Shaping a nanobody against a DUF393 domain-containing protein

The target was a DUF393 domain-containing protein from Flavobacteriales. Its binding site combined a helix, neighboring strands and loops into an aromatic surface with several acidic residues.

Target sequence: MGSIQKEWLVYFSDARTVRYAKWIWWWKPKPGFRHCGALHYDTNVEKWLHVEFNHAGIETTILSPIAAENLFDKLYDFEILICPKKDDWHLMRIKELSCVSFIMRLIGFYRWWIITPYQLYCALLKAGYSSFWQKRETNAKKNS

Starting nanobody: EVQLVESGGGLVQAGGSLRLSCVASGITSGLLIMAWYRQPPGNERDWVATILGSRTRYADSVKGRFTVSRDNAKNTLYLQMNSLEPEDTATYYCWDWARNIWGQGTLVTVSS

Here is the predicted structure of the unmutated complex.
């Protein structure tokens, strides 16, 4: 019923060690793109939902206001994309997924060649997804 | 239902100061990710500043002159604008990033 927000905020970070695909580590993830996760604001309960894939599987956390603020404070220097949910894809089996493949299933965006968080970030930008730090993203491209 | 109302705009001389307010109503939580945007006459809407908790980000054109702050007790977002220049003339909007809700805007005119 409450379809006020149908968007995921997909973040990219240098979060703590995630044991996914260390056998491709010669394809080292770009700094700031070593992990990805998703956030959703539920307007009905006025709380942030944090969803990420780790070695224990899919972890879903309803964040207190303080915990959400702290998380966004940590994400201050990282990229966040606004990703509308698409209904084009079926759920994948989770136990053999990475954070990247989990996010692709979550938002309904799939490319067979995307393996790393940076590849996902670039593909989403090419597909026209908007930066959460909208003005910064535009100015950063022009200035970098 | 959440609503955002900006106020505090007006006519000011170059070099002057104004403080804009954005009052958020219908909020039961204290956490908001808020931003200020401005739309100069005949131009696109430009990002001005973002506040997240205690952290702030500013567009290069306003760094050092503008300060964003928040009063959670009043659910009010502020934009303190100092050393105003004619280029700052625009309609200023607050935006709730989480809820994708805009205010109605408040006009700031800076005369030379």
């Amino acid at each position: 019923m409450g379809s006020i927000q149908k968007e995921w905020l997909v973040y990219f970070s240098d979060a703590r060690t995630v044991r996914y695909a260390k056998w491709i580590w010669w394809w080292k993830p770009k700094p700031g793109f070593r992990h990805c996760g998703a956030l959703h604001y539920d307007t009905n309960v006025e709380k942030w939902l944090h969803v990420e894939f780790n070695h224990a599987g899919i972890e879903t956390t309803i964040l207190s206001p303080i915990a959400a603020e702290n998380l966004f404070d940590k994400l201050y220097d990282f990229e966040i994309l606004i990703c509308p949910k698409k209904d084009d894809w079926h759920l994948m089996r989770i136990k053999e997924l990475s954070c990247v493949s989990f996010i692709m299933r979550l938002i309904g965006f799939y490319r067979w060649w995307i393996i790393t968080p940076y590849q996902l970030y670039c593909a989403l930008l090419k597909a026209g997804y908007s930066s959460f730090w909208q003005k910064r993203e535009t100015n950063a491209k022009k200035n970098s | 239902e959440v609503q955002l109302v900006e106020s505090g705009g007006g006519l000011v001389q170059a070099g002057g100061s104004l403080r804009l307010s954005c009052v958020a109503s219908g909020i039961t939580s204290g956490l908001l990710i808020m931003a200020w945007y401005r739309q100069p006459p005949g131009n696109e809407r430009d990002w001005v500043a973002t506040i997240l908790g205690s952290r702030t980000r500013y567009a290069d054109s306003v760094k050092g002159r503008f300060t964003v702050s928040r009063d959670n007790a009043k659910n009010t977002l502020y934009l303190q604008m100092n050393s105003l220049e004619p280029e700052d003339t625009a309609t200023y909007y607050c935006w709730d990033w989480a809820r994708n809700i805009w205010g109605q805007g408040t006009l700031v005119t800076v005369s030379s």

Nothing here was measured in an experiment; all structures and outcomes were computed. Numbering is sequential along each chain, not by an antibody scheme, and every replacement was in the nanobody.

Initially, the nanobody's first binding loop, CDR1, set Ile33 against target Trp48, Phe72 and Phe132. CDR2 met target Phe72, Asp73 and Tyr76 on the helix and Trp133 in a loop, while CDR3 reached target Tyr41, Trp48 and Phe132.

The first candidate had alanine in place of Arg57 in CDR2 and phenylalanine in place of Trp97 in CDR3. Predicted binding was weaker, so the starting design stayed. Arg57 had lain against target Tyr76 and Trp133 and hydrogen-bonded to the Tyr76 backbone, which alanine's side chain cannot do; Trp97 had touched target Phe132. No reliable pose emerged, and neither replacement could be blamed alone.

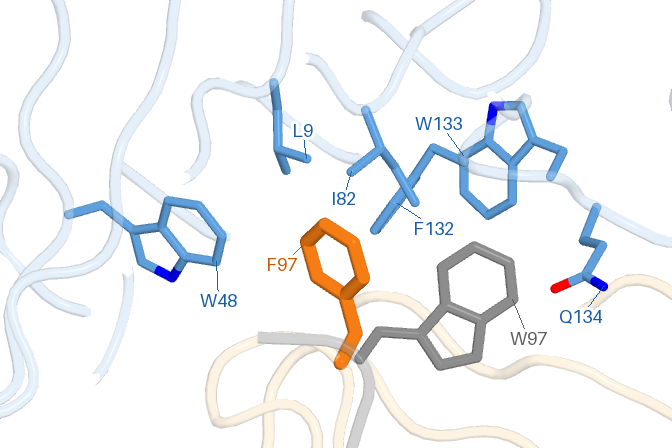
Phenylalanine in place of Trp97, overlaid on the earlier pose near target Leu9 and Phe132, with the old side chain gray, the new orange and the target blue. Dashes in these pictures mark polar contacts in a single prediction; the text goes by what most predictions agree on, which may be fewer bonds.

Arginine in place of Thr28 in CDR1, with asparagine in place of Leu52 in CDR2, was disfavored by the calculation. Thr28 had hydrogen-bonded to target Glu46, and Leu52 had rested on target Phe72 and Trp133. A polar amide may suit those rings poorly, but the new pose was too uncertain to tell.

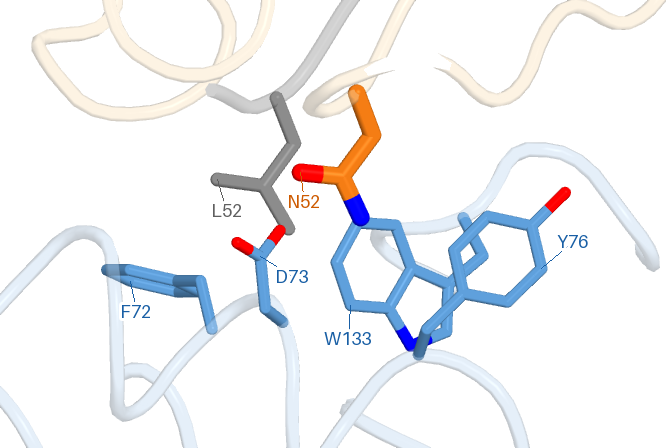
Asparagine in place of Leu52, near target Phe72 and Trp133.

Isoleucine in place of Leu52, with phenylalanine in place of Trp97, gave higher predicted affinity and became the best design so far. In a shifted pose, Ile52 kept target Phe72 and Trp133 and added Phe132, while Phe97 kept target Phe132 and added Leu9. Broader hydrophobic packing may have helped, through either replacement or both.

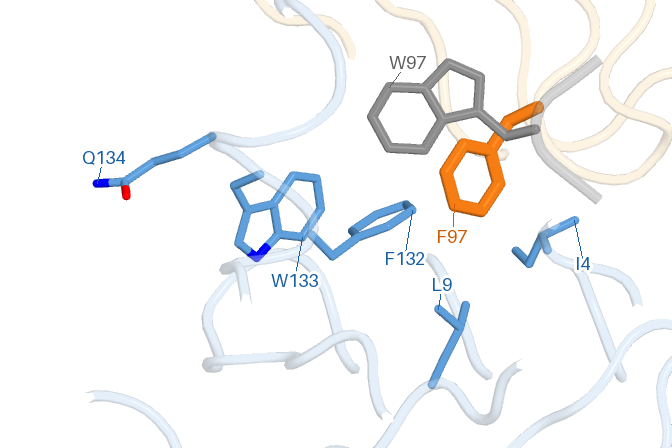
Phenylalanine in place of Trp97, near target Leu9 and Phe132.

Next came threonine in place of Ile33 and leucine in place of Ile52. The pair was predicted to stabilize the complex and was carried forward with Phe97. The smaller Thr33 retained target Trp48, Phe72 and Phe132, and the restored Leu52 added target Leu75. As the pose shifted, nanobody Thr50 settled against target Phe132 and Trp133. Less bulk at position 33 may have eased this fit, though that replacement was not isolated.

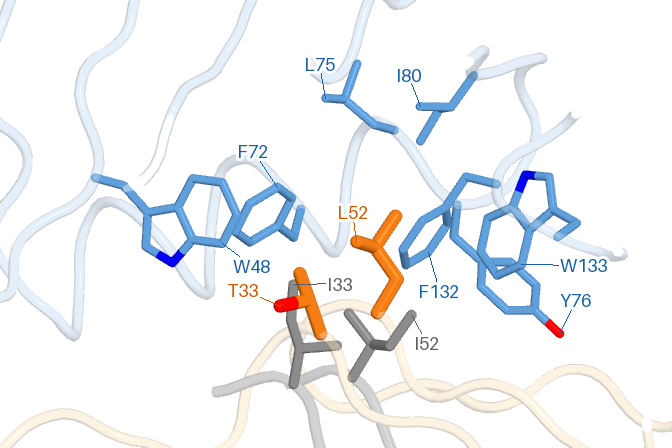
Leucine in place of Ile52 and threonine in place of Ile33, among target Trp48, Phe72, Leu75 and Phe132.

With tyrosine in place of both Ser54 in CDR2 and Asn100 in CDR3, the design was inferior by the score. Asn100 had only grazed the target, whereas Tyr100 hydrogen-bonded to target Glu7 and met Tyr41 and Trp48. However, the pose moved, and Tyr54 lost serine's hydrogen bonds to target Asp73 without finding a stable partner. The gains apparently did not cover the losses.

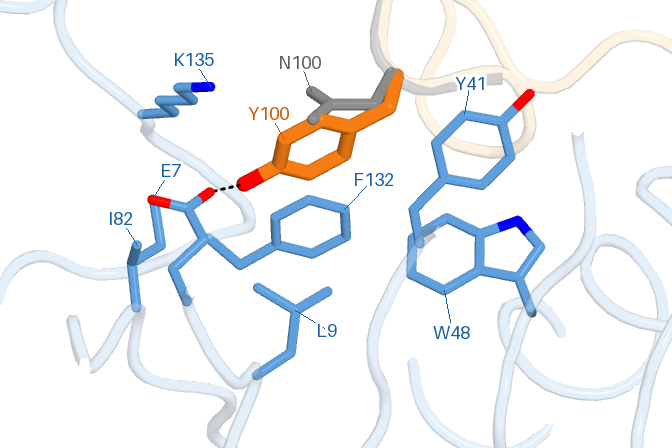
Tyrosine in place of Asn100, near target Glu7, Tyr41 and Trp48, with the old nanobody overlaid on the new pose.

Phenylalanine in place of Thr50 and tyrosine in place of Leu52, both in CDR2, made predicted binding far weaker. Position 50 kept target Phe132 but lost its packing and hydrogen bond with Trp133. Position 52 kept target Phe72 but lost Leu75, Phe132 and Trp133. The added rings probably crowded this region, forcing the accompanying change of pose.

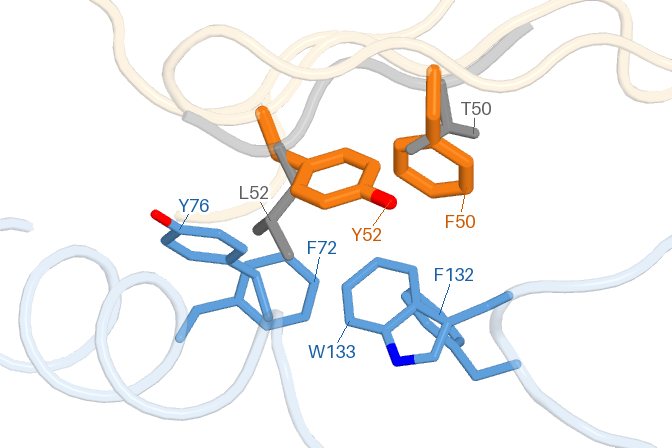
Tyrosine in place of Leu52 and phenylalanine in place of Thr50, near target Phe72, Phe132 and Trp133, with the old nanobody overlaid on the new pose.

Tyrosine in place of Arg99 in CDR3 was favored by the calculation, giving a new best design so far. Arginine had formed a salt bridge with target Glu46 and a hydrogen bond to Tyr41. Tyrosine gave these up and lay against target Tyr41 and Thr43, while nanobody Thr28 gained hydrogen bonds to Tyr41. This lone replacement earned the credit, perhaps through both ring packing and its effect on CDR1.

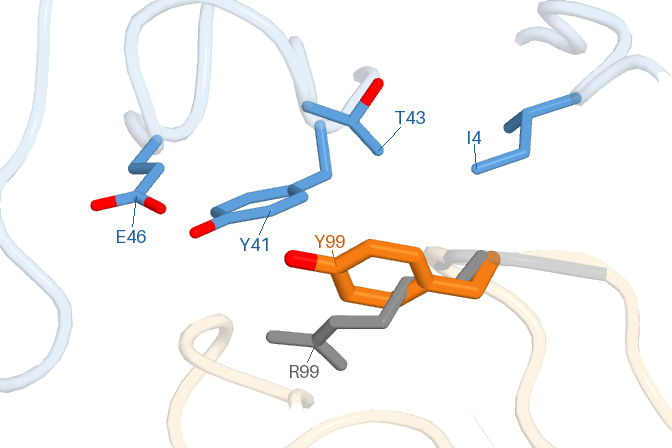
Tyrosine in place of Arg99, near target Tyr41, Thr43 and Glu46.

Proline in place of Thr33, with arginine in place of Tyr99, gave much lower predicted affinity. Arg99 regained the salt bridge to target Glu46, but nanobody Thr28 lost its bonds to target Tyr41, and Pro33 lost target Phe72. Beyond undoing the previous gain, this candidate may have distorted CDR1, since proline restricts the backbone.

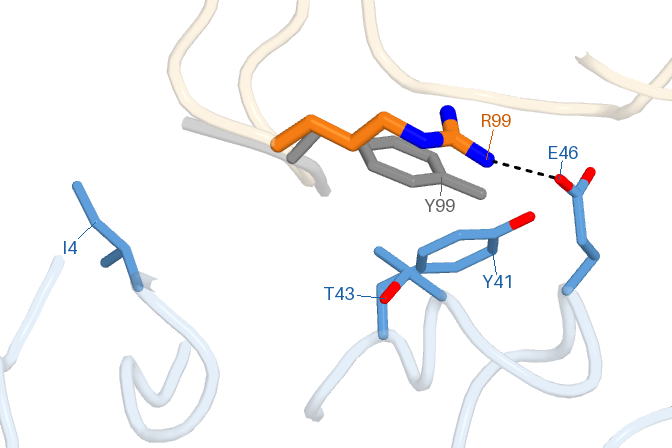
Arginine in place of Tyr99, near target Tyr41, Thr43 and Glu46.

Asparagine in place of Gly53 and phenylalanine in place of Arg57, both in CDR2, were predicted to destabilize the complex greatly. Gly53 had just brushed the target helix, and Arg57 had hydrogen-bonded to the backbone of target Tyr76 and Phe78. A phenyl ring cannot donate those bonds, although with no dependable pose the cause stayed uncertain.

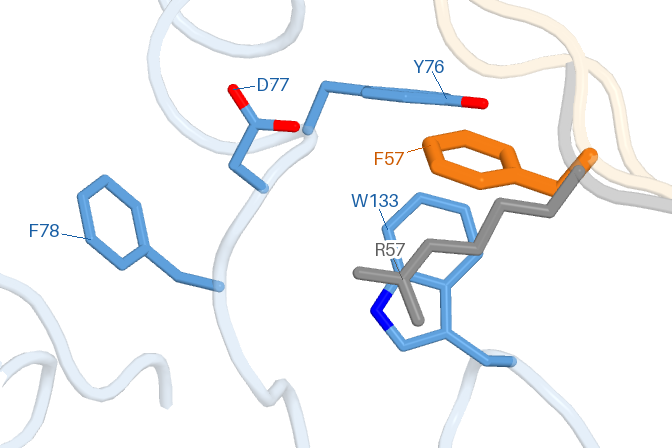
Phenylalanine in place of Arg57, overlaid on the earlier pose near target Tyr76, Phe78 and Trp133.

Tyrosine in place of Thr28 left predicted binding about the same and was not kept. The side-chain hydrogen bond to target Tyr41 disappeared, but the backbone bond and the contact with target Glu46 survived, suggesting that threonine's hydroxyl was dispensable.

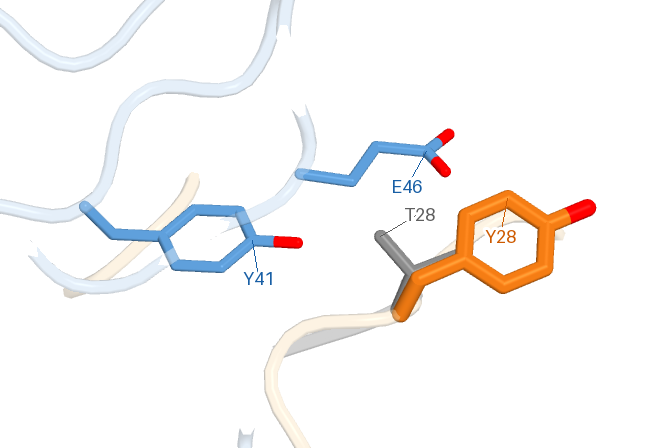
Tyrosine in place of Thr28, near target Tyr41 and Glu46.

Alanine in place of Ser54 was roughly equal by the score, so serine stayed. Alanine lost contact with target Glu69 and the hydroxyl bond to Asp73, yet its backbone still bonded to Asp73. Tyrosine here had lost that bond too, so the backbone may have mattered more than the hydroxyl.

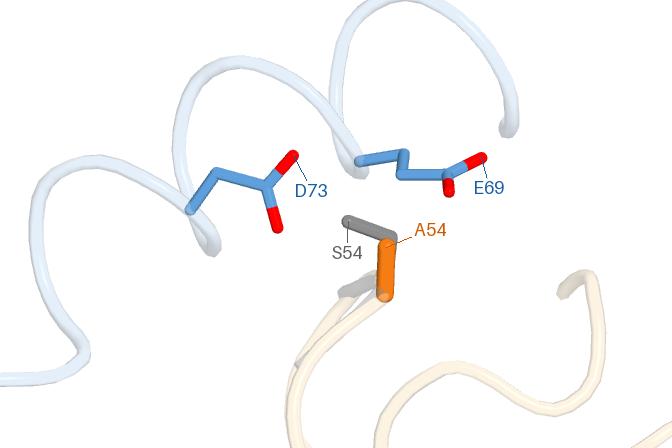
Alanine in place of Ser54, near target Glu69 and Asp73.

Isoleucine in place of Gly53 was strongly disfavored by the calculation. Where glycine had skimmed target Glu69, Phe72 and Asp73, isoleucine pressed on Asp73. The nanobody shifted, and its Thr28 lost the hydrogen bonds to target Tyr41. There was probably no room for a branched side chain against the helix.

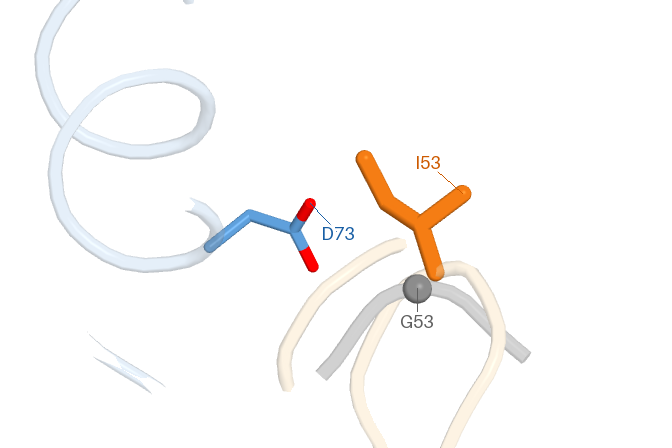
Isoleucine in place of Gly53, beside target Asp73, with the old nanobody overlaid on the new pose.

With tyrosine in place of Gly53 and asparagine in place of Arg55, also in CDR2, predicted binding was much weaker. Tyr53 hydrogen-bonded to target Trp48 and touched Ala68, Glu69 and Phe72. Asn55 kept arginine's contact with target Tyr76 and hydrogen-bonded to Asp73. Yet the pose moved and nanobody Thr28 again lost its hold, consistent with crowding at position 53.

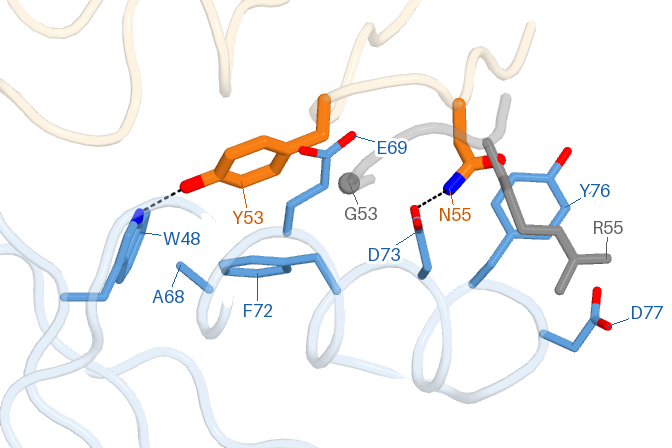
Asparagine in place of Arg55 and tyrosine in place of Gly53, near target Trp48, Glu69, Phe72 and Asp73.

Leucine in place of Thr33, with phenylalanine in place of Leu52, lowered predicted affinity. Leu33 kept the same aromatic partners, and Phe52 added target Tyr76 and Ile80. Meanwhile nanobody Ser29 and Leu32 lost packing against target Trp48, so the extra bulk may have loosened CDR1.

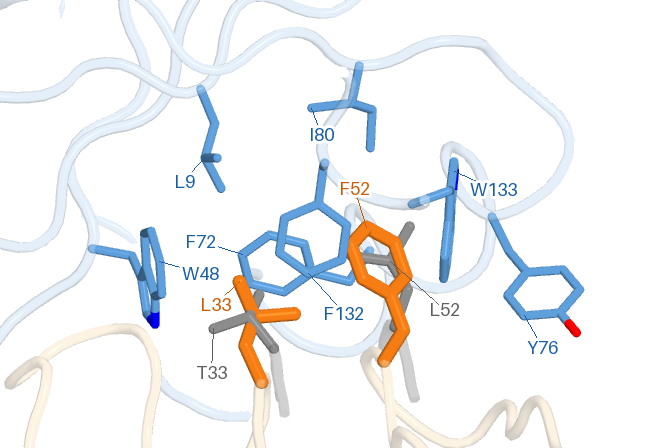
Phenylalanine in place of Leu52 and leucine in place of Thr33, among target Trp48, Phe72, Tyr76 and Ile80.

Valine in place of Leu32 in CDR1 and isoleucine in place of Thr56 in CDR2 left predicted affinity essentially unchanged, and neither was kept. The shorter Val32 lost target Ala68 but retained Trp48, Glu69 and Phe72. Position 56 still bonded to target Tyr76 through its own backbone, which probably explains its tolerance.

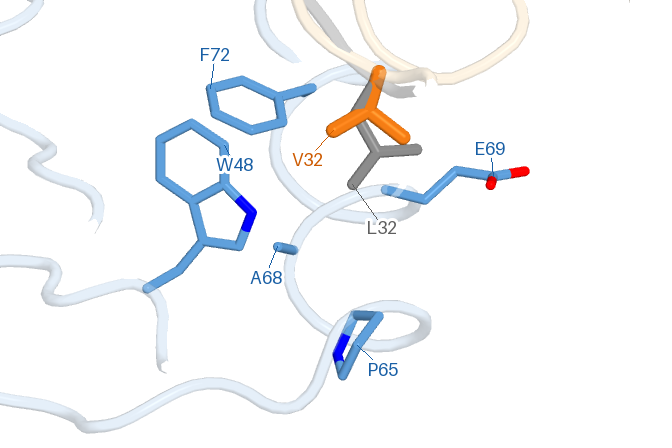
Valine in place of Leu32, near target Trp48, Ala68, Glu69 and Phe72.

Glutamine in place of Phe97 was neither favored nor disfavored, and phenylalanine remained. The ring had touched target Glu7, Trp8, Leu9, Trp48 and Ile82, whereas glutamine met Leu9 and Phe132. The contacts did not explain why this narrower footprint did about as well.

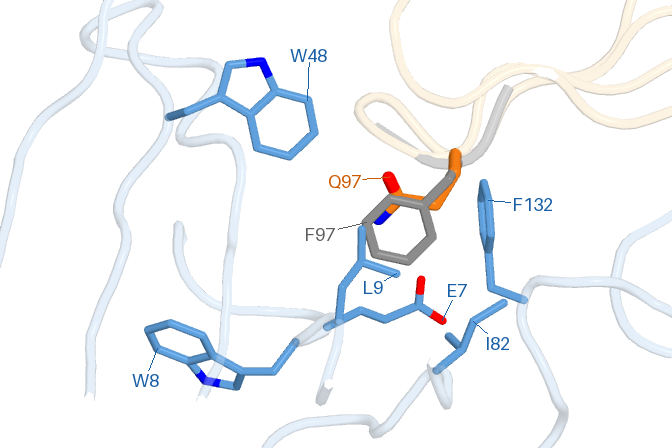
Glutamine in place of Phe97, near target Leu9, Trp48, Ile82 and Phe132.

Tyrosine in place of Thr33 was predicted to destabilize the complex. It kept target Trp48 but traded Phe72 and Phe132 for Tyr41, in a shifted pose that cost nanobody Thr28 its bonds to Tyr41. The ring was probably too large for threonine's niche.

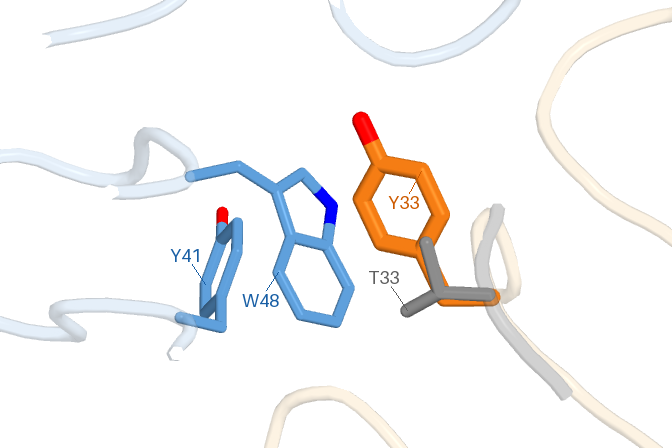
Tyrosine in place of Thr33, near target Tyr41 and Trp48, with the old nanobody overlaid on the new pose.

The best design overall was the seventh candidate, carrying threonine in place of Ile33, phenylalanine in place of Trp97 and tyrosine in place of Arg99. Its predicted binding was far stronger than at the start, and its interface was modelled with confidence.

Final nanobody: EVQLVESGGGLVQAGGSLRLSCVASGITSGLLTMAWYRQPPGNERDWVATILGSRTRYADSVKGRFTVSRDNAKNTLYLQMNSLEPEDTATYYCWDFAYNIWGQGTLVTVSS

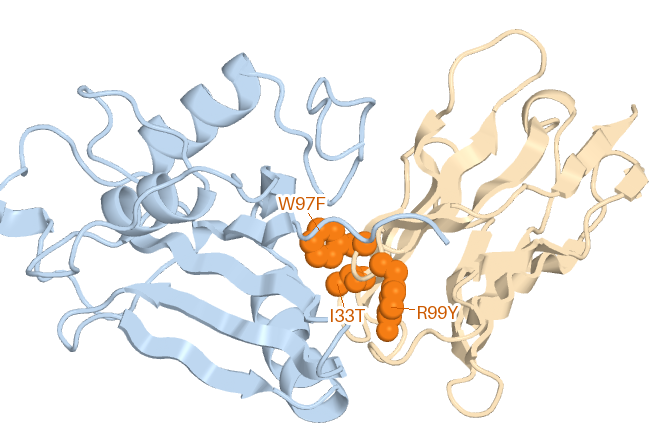
The final complex, with the target pale blue, the nanobody pale orange and side chains that differ from the start as orange spheres.

The predictions favored covering target Trp48, Phe72, Phe132 and Trp133 with modestly sized side chains: threonine at nanobody positions 33 and 50 and aliphatic residues at 32 and 52. Along the target helix, they favored a nanobody with glycine at 53, a small residue at 54 and Arg57 reaching the target backbone. In CDR3, tyrosine at 99 was preferred over a salt-bridging arginine, while 97 accepted phenylalanine or glutamine. Positions 28 and 56, which bonded through their backbones, tolerated the replacements tried. The clearest things to avoid were bulk at 53 and a large ring at 33; paired replacements also cast doubt on proline at 33, rings at 50 and 52, and removing Arg57. New local contacts often failed to improve predicted binding when they came at the expense of CDR1's hold on the target.